Sequence changes in an antibody Fv modelled against a YgiT-type zinc finger protein

The target is a YgiT-type zinc finger domain-containing protein from Ignavibacteria bacterium RIFOXYC2_FULL_35_21.

Target sequence: MEQCTNCGSSEFTEGKVNKVFNIDGEVIVVDNVPAKICKKCGDESFSRDTLAHIQSIIYGKPKKYIKAKAFENA

Starting Fv, numbered sequentially along each chain: VH: QVQLVQSGAEVKKPGSSVKVSCKASGYNFSVSNINWVRQAPGQGLEWMGRVDVLAGITDYAEKFKKRVTITADKSTSTAYMELSSLRSEDTAVYYCARLARYYYAFSYWGQGTLVTVSS VL: EIVLTQSPDFQSVTPKEKVTITCSANSAVDEMYWYQQKPDQSPKLWVHGTSTLMSGVPSRFSGSGSGTDFTLTINSLEAEDAATYYCHHGTLYTSTFGGGTKVEIK

Predicted structure:
Amino acid sequence: MEQCTNCGSSEFTEGKVNKVFNIDGEVIVVDNVPAKICKKCGDESFSRDTLAHIQSIIYGKPKKYIKAKAFENA
Amino acid sequence: QVQLVQSGAEVKKPGSSVKVSCKASGYNFSVSNINWVRQAPGQGLEWMGRVDVLAGITDYAEKFKKRVTITADKSTSTAYMELSSLRSEDTAVYYCARLARYYYAFSYWGQGTLVTVSS
Amino acid sequence: EIVLTQSPDFQSVTPKEKVTITCSANSAVDEMYWYQQKPDQSPKLWVHGTSTLMSGVPSRFSGSGSGTDFTLTINSLEAEDAATYYCHHGTLYTSTFGGGTKVEIK
């Protein structure tokens, strides 16, 4: 029986989330990541296969860029 | 200011095990890919294996697969390499190294840990 | 499994002369990396992407090659270039090194 590691709830939903990483001064967004989401607290959990896939995206040249505004130049 | 700081030199007897630590600072360790490379005196570099910190997945060189265990502790930003059933030919400097993000080379290296195996 | 064979194992070279180090793979690889290592020091990444020099690497160094055959060249050897050089092929999952080439000043 599976329980949320943050709040102990057994109520989850499945969804897609965007993960943001700050690595060496660069912001990386990995979108549409499958996640199990606690209905009570919103905590996100990921399978080992999903985490391995994130790593394979983080390494290598980015395939897609997004525009962002810097706080200092805004 | 990326740094990899390894544990100190060790002297071990044949048949024992050694566990070398590699503490990372100055970057996001949780998504790191840490590799272990050894160098016997007067010899070349020999890749031993790696750990993908985020997923906890490891890959080992065939030569070491039965004796090496590589782990990572996200809470302390530390990777470990344990080599069991030590022999005199395992005497070497052991390095940890960080895989670069955009190319598959090792951009940062620890200072190395000398492990001496003697009776 | 990729196997890298470096040649030569050792070179003693007069200052200002050209040094050529070769690295041959047993099957085609997309890129080659090179490291410089001085005694009692960790290796330093010297060239990535076959031909891209790391910051601070003198322009007298150059890397080239494709397929199975790759070269690191020092076009006019300086005293500080005396070191051992390693070729390296890696993926996200695995790595292999050449046997190394020790370069000394004659």

All structures and all effects of sequence changes described here are computed predictions rather than measurements.

The first mutant carries heavy-chain L99Q in CDR-H3, where the leucine lies against target Y59. Binding is predicted to weaken relative to the parent sequence, the best design so far. The mutant cannot be placed on the target with confidence, so its contacts are unknown. Glutamine's polar amide may be a poorer partner for the tyrosine ring than a hydrocarbon side chain.

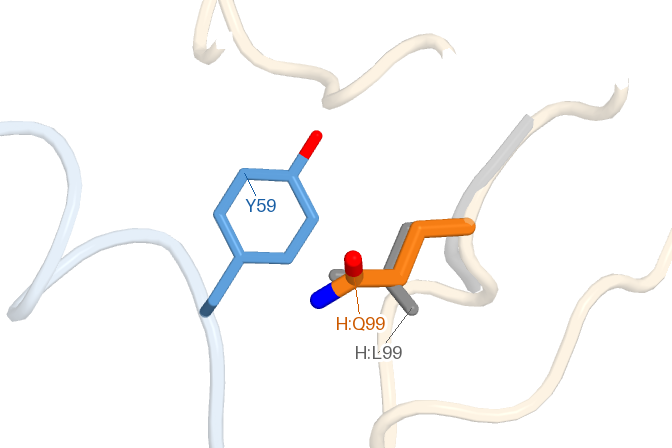
Heavy-chain L99Q is overlaid on the parent pose beside target Y59, with the old side chain in gray, the new one in orange and the target in blue. The close-ups each come from a single predicted structure, whose polar contacts are dashed; the text follows the consensus of the predictions, so the two can differ.

The next mutant combines heavy-chain N33K and D52F. In CDR-H1, N33 rests against target Y59 and forms a backbone hydrogen bond with it, while in CDR-H2, D52 contacts and hydrogen bonds to target Q55. Carrying both mutations, the Fv is expected to bind less well than the parent sequence. No reliable pose emerges. Lysine brings a charge close to the aromatic ring and phenylalanine cannot accept the hydrogen bond, so either could be responsible.

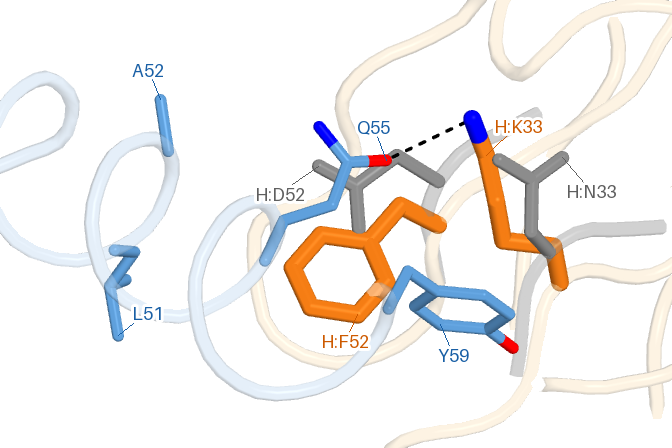
Heavy-chain N33K and D52F are shown with target L51, A52, Q55 and Y59.

Heavy-chain L54M is tested together with heavy-chain R98N. L54, in CDR-H2, sits against L51, I54 and Q55 of the target helix, and R98, at the base of CDR-H3, forms a salt bridge with target D24. Predicted affinity is similar to that of the parent sequence, which is retained. The methionine keeps target L51 and I54 and reaches F21, whereas the asparagine gives up the salt bridge and only grazes target Y59. Both mutations may be tolerated, or a gain at one may offset a loss at the other.

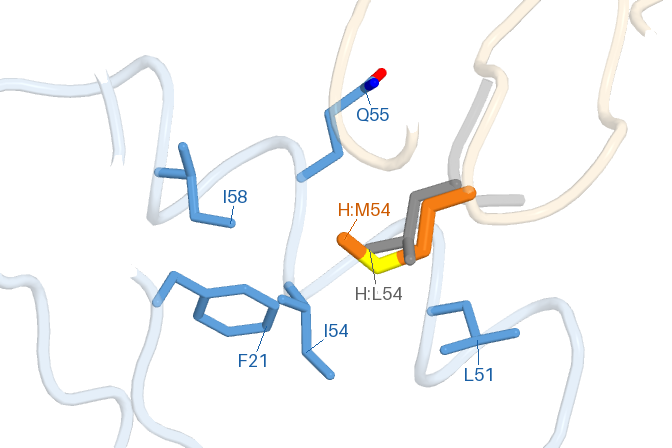
Heavy-chain L54M is shown with target F21, L51, I54, Q55 and I58.

Heavy-chain L99F is paired with light-chain Y93L. The former replaces the leucine against target Y59, and the latter a CDR-L3 tyrosine in marginal contact with target S56. Of the two designs, the parent sequence is the better predicted binder. The mutant's placement is uncertain. Crowding by the phenylalanine is a plausible cause, although this pair cannot exclude an effect of the light-chain mutation.

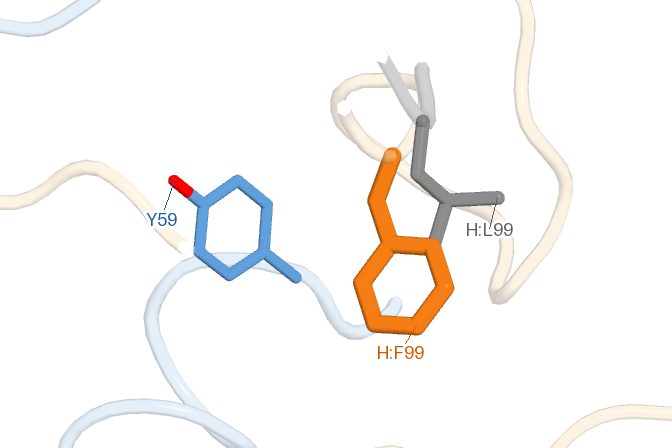
Heavy-chain L99F is shown beside target Y59.

Heavy-chain N28D alters a CDR-H1 asparagine that hydrogen bonds to the backbone of target N22. Modelled binding holds steady, and the mutation is not adopted. The aspartate has almost the same shape but no side-chain hydrogen bond donor, and it makes only faint contact with target N22. The original bond therefore appears to contribute little.

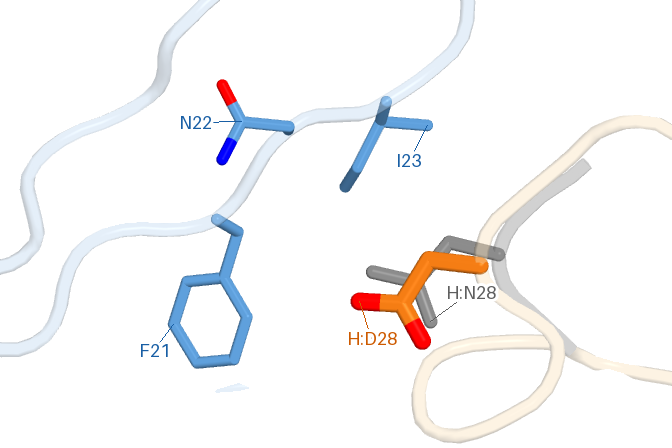
Heavy-chain N28D is shown with target F21, N22 and I23.

Heavy-chain L99S and Y104F change two CDR-H3 residues that both lie against target Y59. This mutant counts as a loss for predicted binding, and it has no dependable pose. Serine removes most of the leucine's nonpolar surface, while phenylalanine keeps the ring and drops only a hydroxyl. The serine is the likelier cause on chemical grounds, but the two effects are not separated.

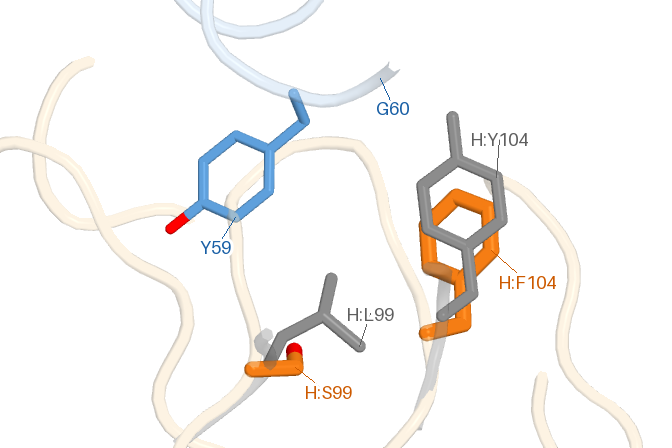
Heavy-chain L99S and Y104F are overlaid on the parent pose with target Y59 and G60.

Another mutant combines heavy-chain G56S and L99E. The backbone of G56, in CDR-H2, hydrogen bonds to target R48, and L99 contacts target Y59. The prediction is for weaker binding than with the parent sequence. Again the complex is poorly defined. A carboxylate in the leucine's place would probably be costly to shield from water, and serine could restrict a backbone conformation that glycine allows.

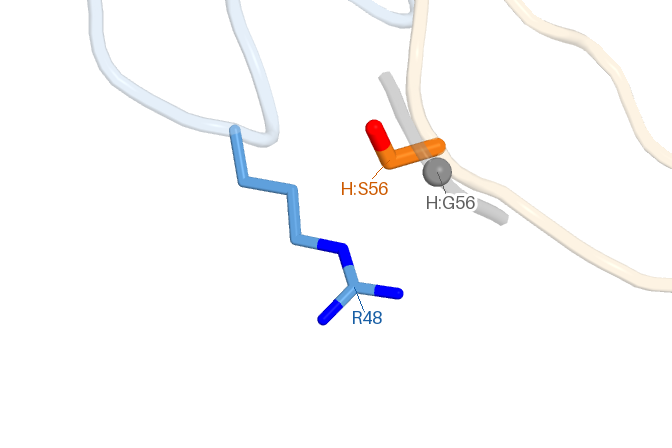
Heavy-chain G56S is overlaid on the parent pose beside target R48.

Heavy-chain N33I replaces the CDR-H1 asparagine that touches target Y59 and shares a backbone hydrogen bond with it. With this mutation, the Fv improves in predicted binding, and the mutant becomes the parent sequence. Isoleucine preserves both interactions, so the contacts alone do not explain the gain. A nonpolar side chain may simply suit the tyrosine ring better than an amide does, which would also fit the poor result of the pair containing lysine here.

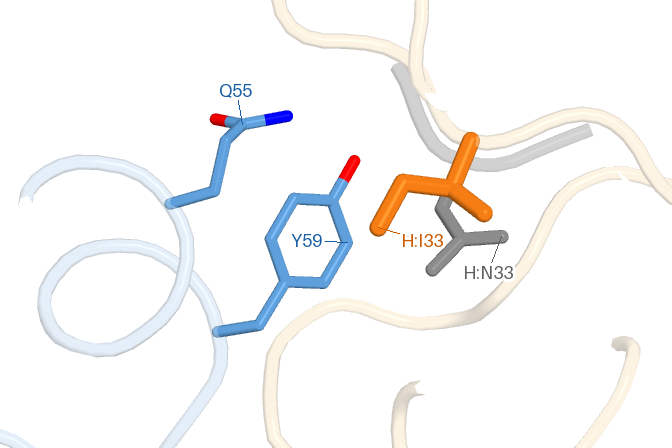
Heavy-chain N33I is shown with target Q55 and Y59.

On this background, heavy-chain Y27N is combined with heavy-chain L99I. Y27, in CDR-H1, only brushes target D24, and L99 lies against target Y59. Computed affinity is lower than for the parent sequence. The asparagine has no stable target contact, while the new isoleucine still meets Y59. Heavy-chain N28 gains contacts with target I23 and D24, but heavy-chain I33 and R101 lose their backbone hydrogen bonds to target Y59 and G60, respectively. Isoleucine branches closer to the backbone than leucine and may fit differently, or removing the ring at position 27 may unsettle CDR-H1.

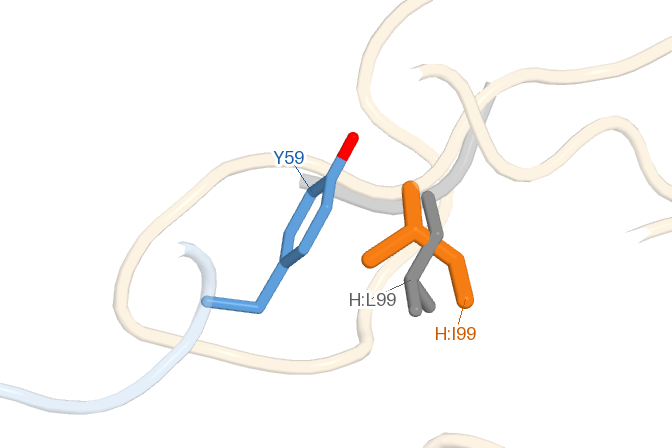
Heavy-chain L99I is shown beside target Y59.

Heavy-chain D52Y changes the CDR-H2 aspartate that contacts and hydrogen bonds to target Q55. Between this mutant and the parent sequence, the predictions favor the parent. The tyrosine makes little contact with Q55, which instead hydrogen bonds to the backbone of heavy-chain S32, L54 and A55. These new bonds apparently do not compensate. Together with the pair containing D52F, the result suggests that a short hydrogen bond acceptor fits here better than an aromatic ring.

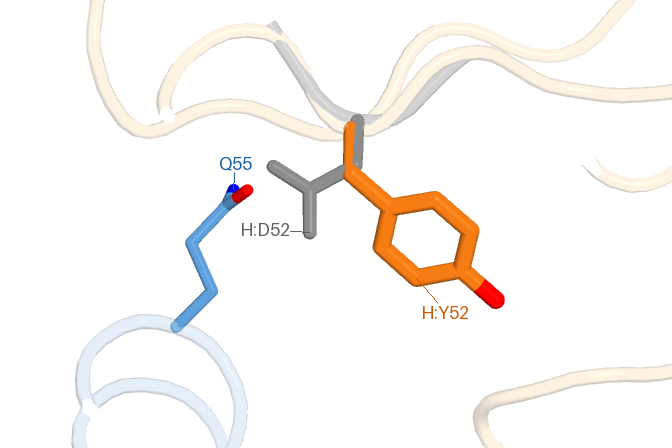
Heavy-chain D52Y is shown beside target Q55.

Heavy-chain Y27L replaces the CDR-H1 tyrosine at the fringe of target D24. Predicted binding stays about level, and the parent sequence is kept. Leucine makes no persistent target contact, and the backbone hydrogen bond between heavy-chain R101 and target G60 disappears without evident cost. The ring at position 27 thus seems dispensable, although tolerance of leucine does not establish tolerance of the more polar asparagine tried earlier.

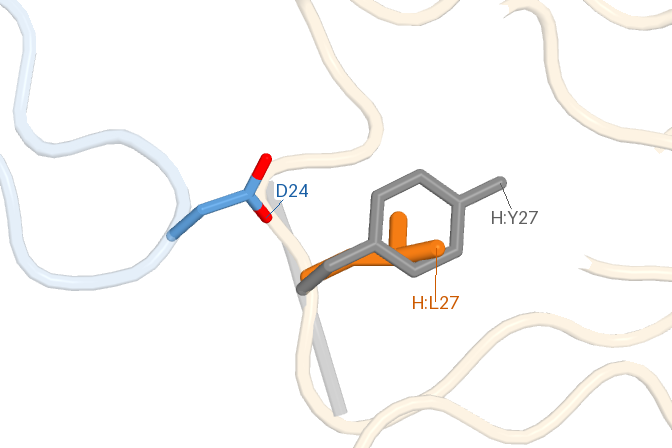
Heavy-chain Y27L is shown beside target D24.

Heavy-chain R101K alters a CDR-H3 arginine that lies across target I23 and I28, forms a salt bridge with E26 and hydrogen bonds to the backbone of I58 and G60. The mutation is a setback for modelled binding. Lysine retains the salt bridge and hydrogen bonds to the backbone of target I23, but it loses the nonpolar contacts with both strand isoleucines and the bonds to I58 and G60. Neighboring heavy-chain Y102 picks up target I28 and a backbone bond to Y59. Positive charge alone appears insufficient, and covering the nonpolar strand surface may matter more.

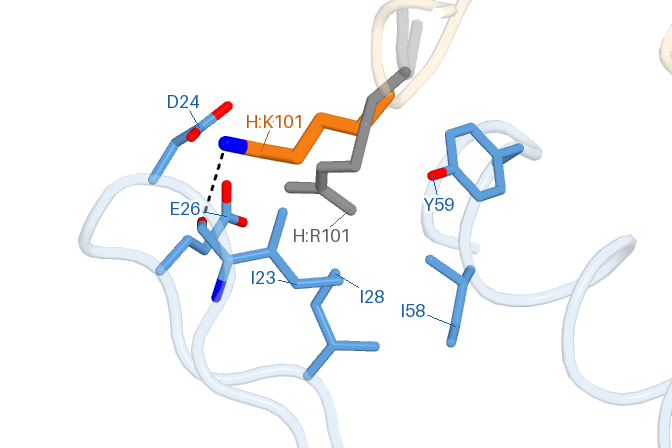
Heavy-chain R101K is shown with target I23, D24, E26, I28, I58 and Y59.

Heavy-chain L99Q is then tested in the parent sequence that contains N33I, again replacing the leucine against target Y59. Binding is computed to weaken. This time a pose is available, and the glutamine does reach Y59. However, light-chain L92 loses its contact with that tyrosine, and heavy-chain R101 loses its hydrogen bonds to target I58 and G60. Reaching the ring seems not to be enough, perhaps because the amide disturbs the nonpolar group of side chains around it.

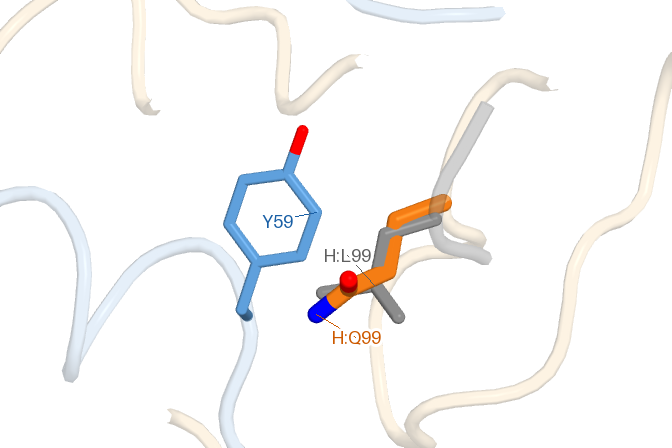
Heavy-chain L99Q is shown beside target Y59.

Heavy-chain V31I and R101I are introduced together. V31, in CDR-H1, contacts target F21, I23 and I58 and makes backbone hydrogen bonds to Q55 and Y59. R101 spans the target's strand isoleucines, E26 and the backbone near the end of the helix. Carrying the pair, the Fv is predicted to bind better, and both mutations enter the parent sequence. Heavy-chain I31 keeps the valine's contacts, while heavy-chain I101 lies against target I23, E26 and Y59 with no salt bridge. Heavy-chain Y102 gains a backbone hydrogen bond to target Y59 as heavy-chain I33 loses its own, and heavy-chain L54 leaves target I54. Fuller nonpolar packing around target I23 could explain the gain and would agree with the lysine result, but neither mutation can be credited alone.

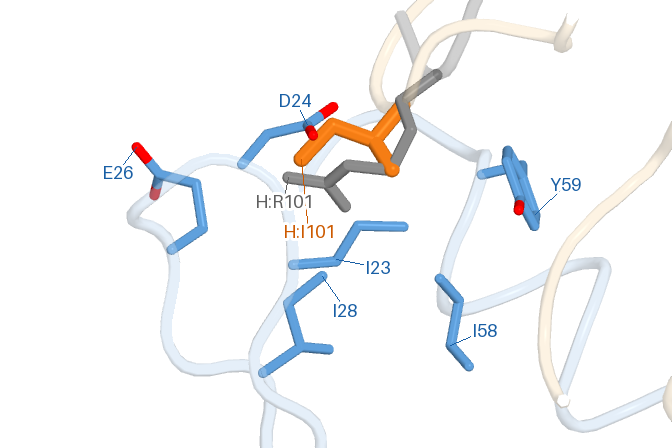
Heavy-chain R101I is shown with target I23, D24, E26, I28, I58 and Y59.

Heavy-chain L99F is next tested by itself, replacing the leucine against target Y59. Predicted affinity is far lower than for the parent sequence, and no trustworthy pose is obtained. Phenylalanine is sufficient to cause the loss in this background, without the light-chain mutation that accompanied it before. Since it is nonpolar too, the site probably selects for leucine's size and shape as well as its hydrophobicity.

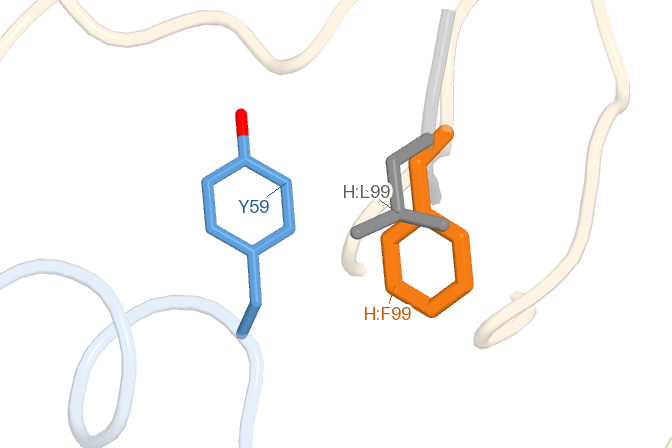
Heavy-chain L99F is shown next to target Y59.

Heavy-chain A55P changes a CDR-H2 alanine that rests on L51 and A52 of the target helix. Of the two designs, the mutant is the better predicted binder, and the mutation is carried forward. Proline keeps both contacts and adds a backbone hydrogen bond to target R48. Its ring may hold the loop in a shape that presents the carbonyl to the arginine while supplying more nonpolar surface to the helix.

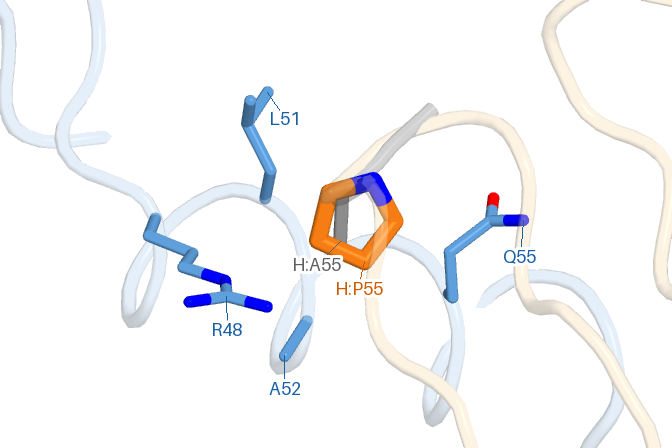
Heavy-chain A55P is shown with target R48, L51, A52 and Q55.

The best design overall carries heavy-chain V31I, N33I, A55P and R101I with an unchanged light chain. It is predicted to bind far better than the starting Fv, although its modelled interface is only moderately confident.

Final Fv: VH: QVQLVQSGAEVKKPGSSVKVSCKASGYNFSISIINWVRQAPGQGLEWMGRVDVLPGITDYAEKFKKRVTITADKSTSTAYMELSSLRSEDTAVYYCARLAIYYYAFSYWGQGTLVTVSS VL: EIVLTQSPDFQSVTPKEKVTITCSANSAVDEMYWYQQKPDQSPKLWVHGTSTLMSGVPSRFSGSGSGTDFTLTINSLEAEDAATYYCHHGTLYTSTFGGGTKVEIK

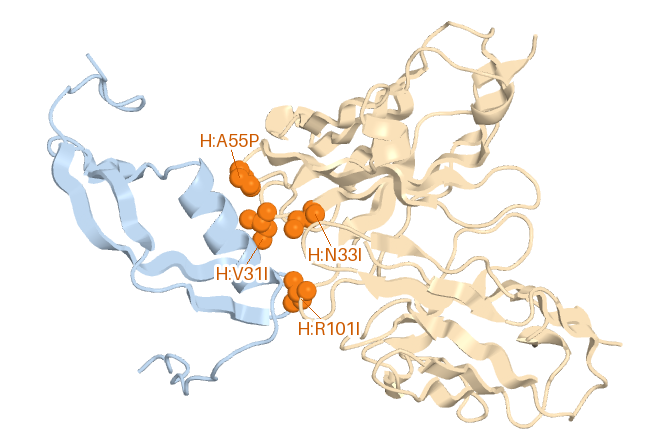
The final complex is shown with the target in pale blue, the Fv in pale orange and the side chains that differ from the start as orange spheres.

The predictions favor a closely fitted, largely nonpolar surface around target Y59, formed by heavy-chain I33, L99, I101 and Y104 and light-chain L92. Isoleucine is preferred to asparagine at heavy-chain position 33, and every mutant that replaces heavy-chain L99 is predicted to bind less well. Aliphatic side chains at heavy-chain positions 31 and 101, supported only as a pair, cover the strand surface at target F21 and I23. Along the target helix, the favored arrangement has a nonpolar residue at heavy-chain position 54, proline at 55 against target L51 and A52, and aspartate at 52 to hydrogen bond with target Q55.

Polar contacts in the final model also link the backbone of heavy-chain P55 and G56 to target R48, heavy-chain Y102 to target E26, heavy-chain R98 to target D24 and light-chain E31 to target K61, although their individual value is unresolved. Heavy-chain positions 27 and 28 appear to tolerate some change. The predictions argue against polar or aromatic replacements for heavy-chain L99, aromatic rings at heavy-chain position 52, and a lysine at heavy-chain position 101 that keeps the charge but gives up nonpolar contact with the strand.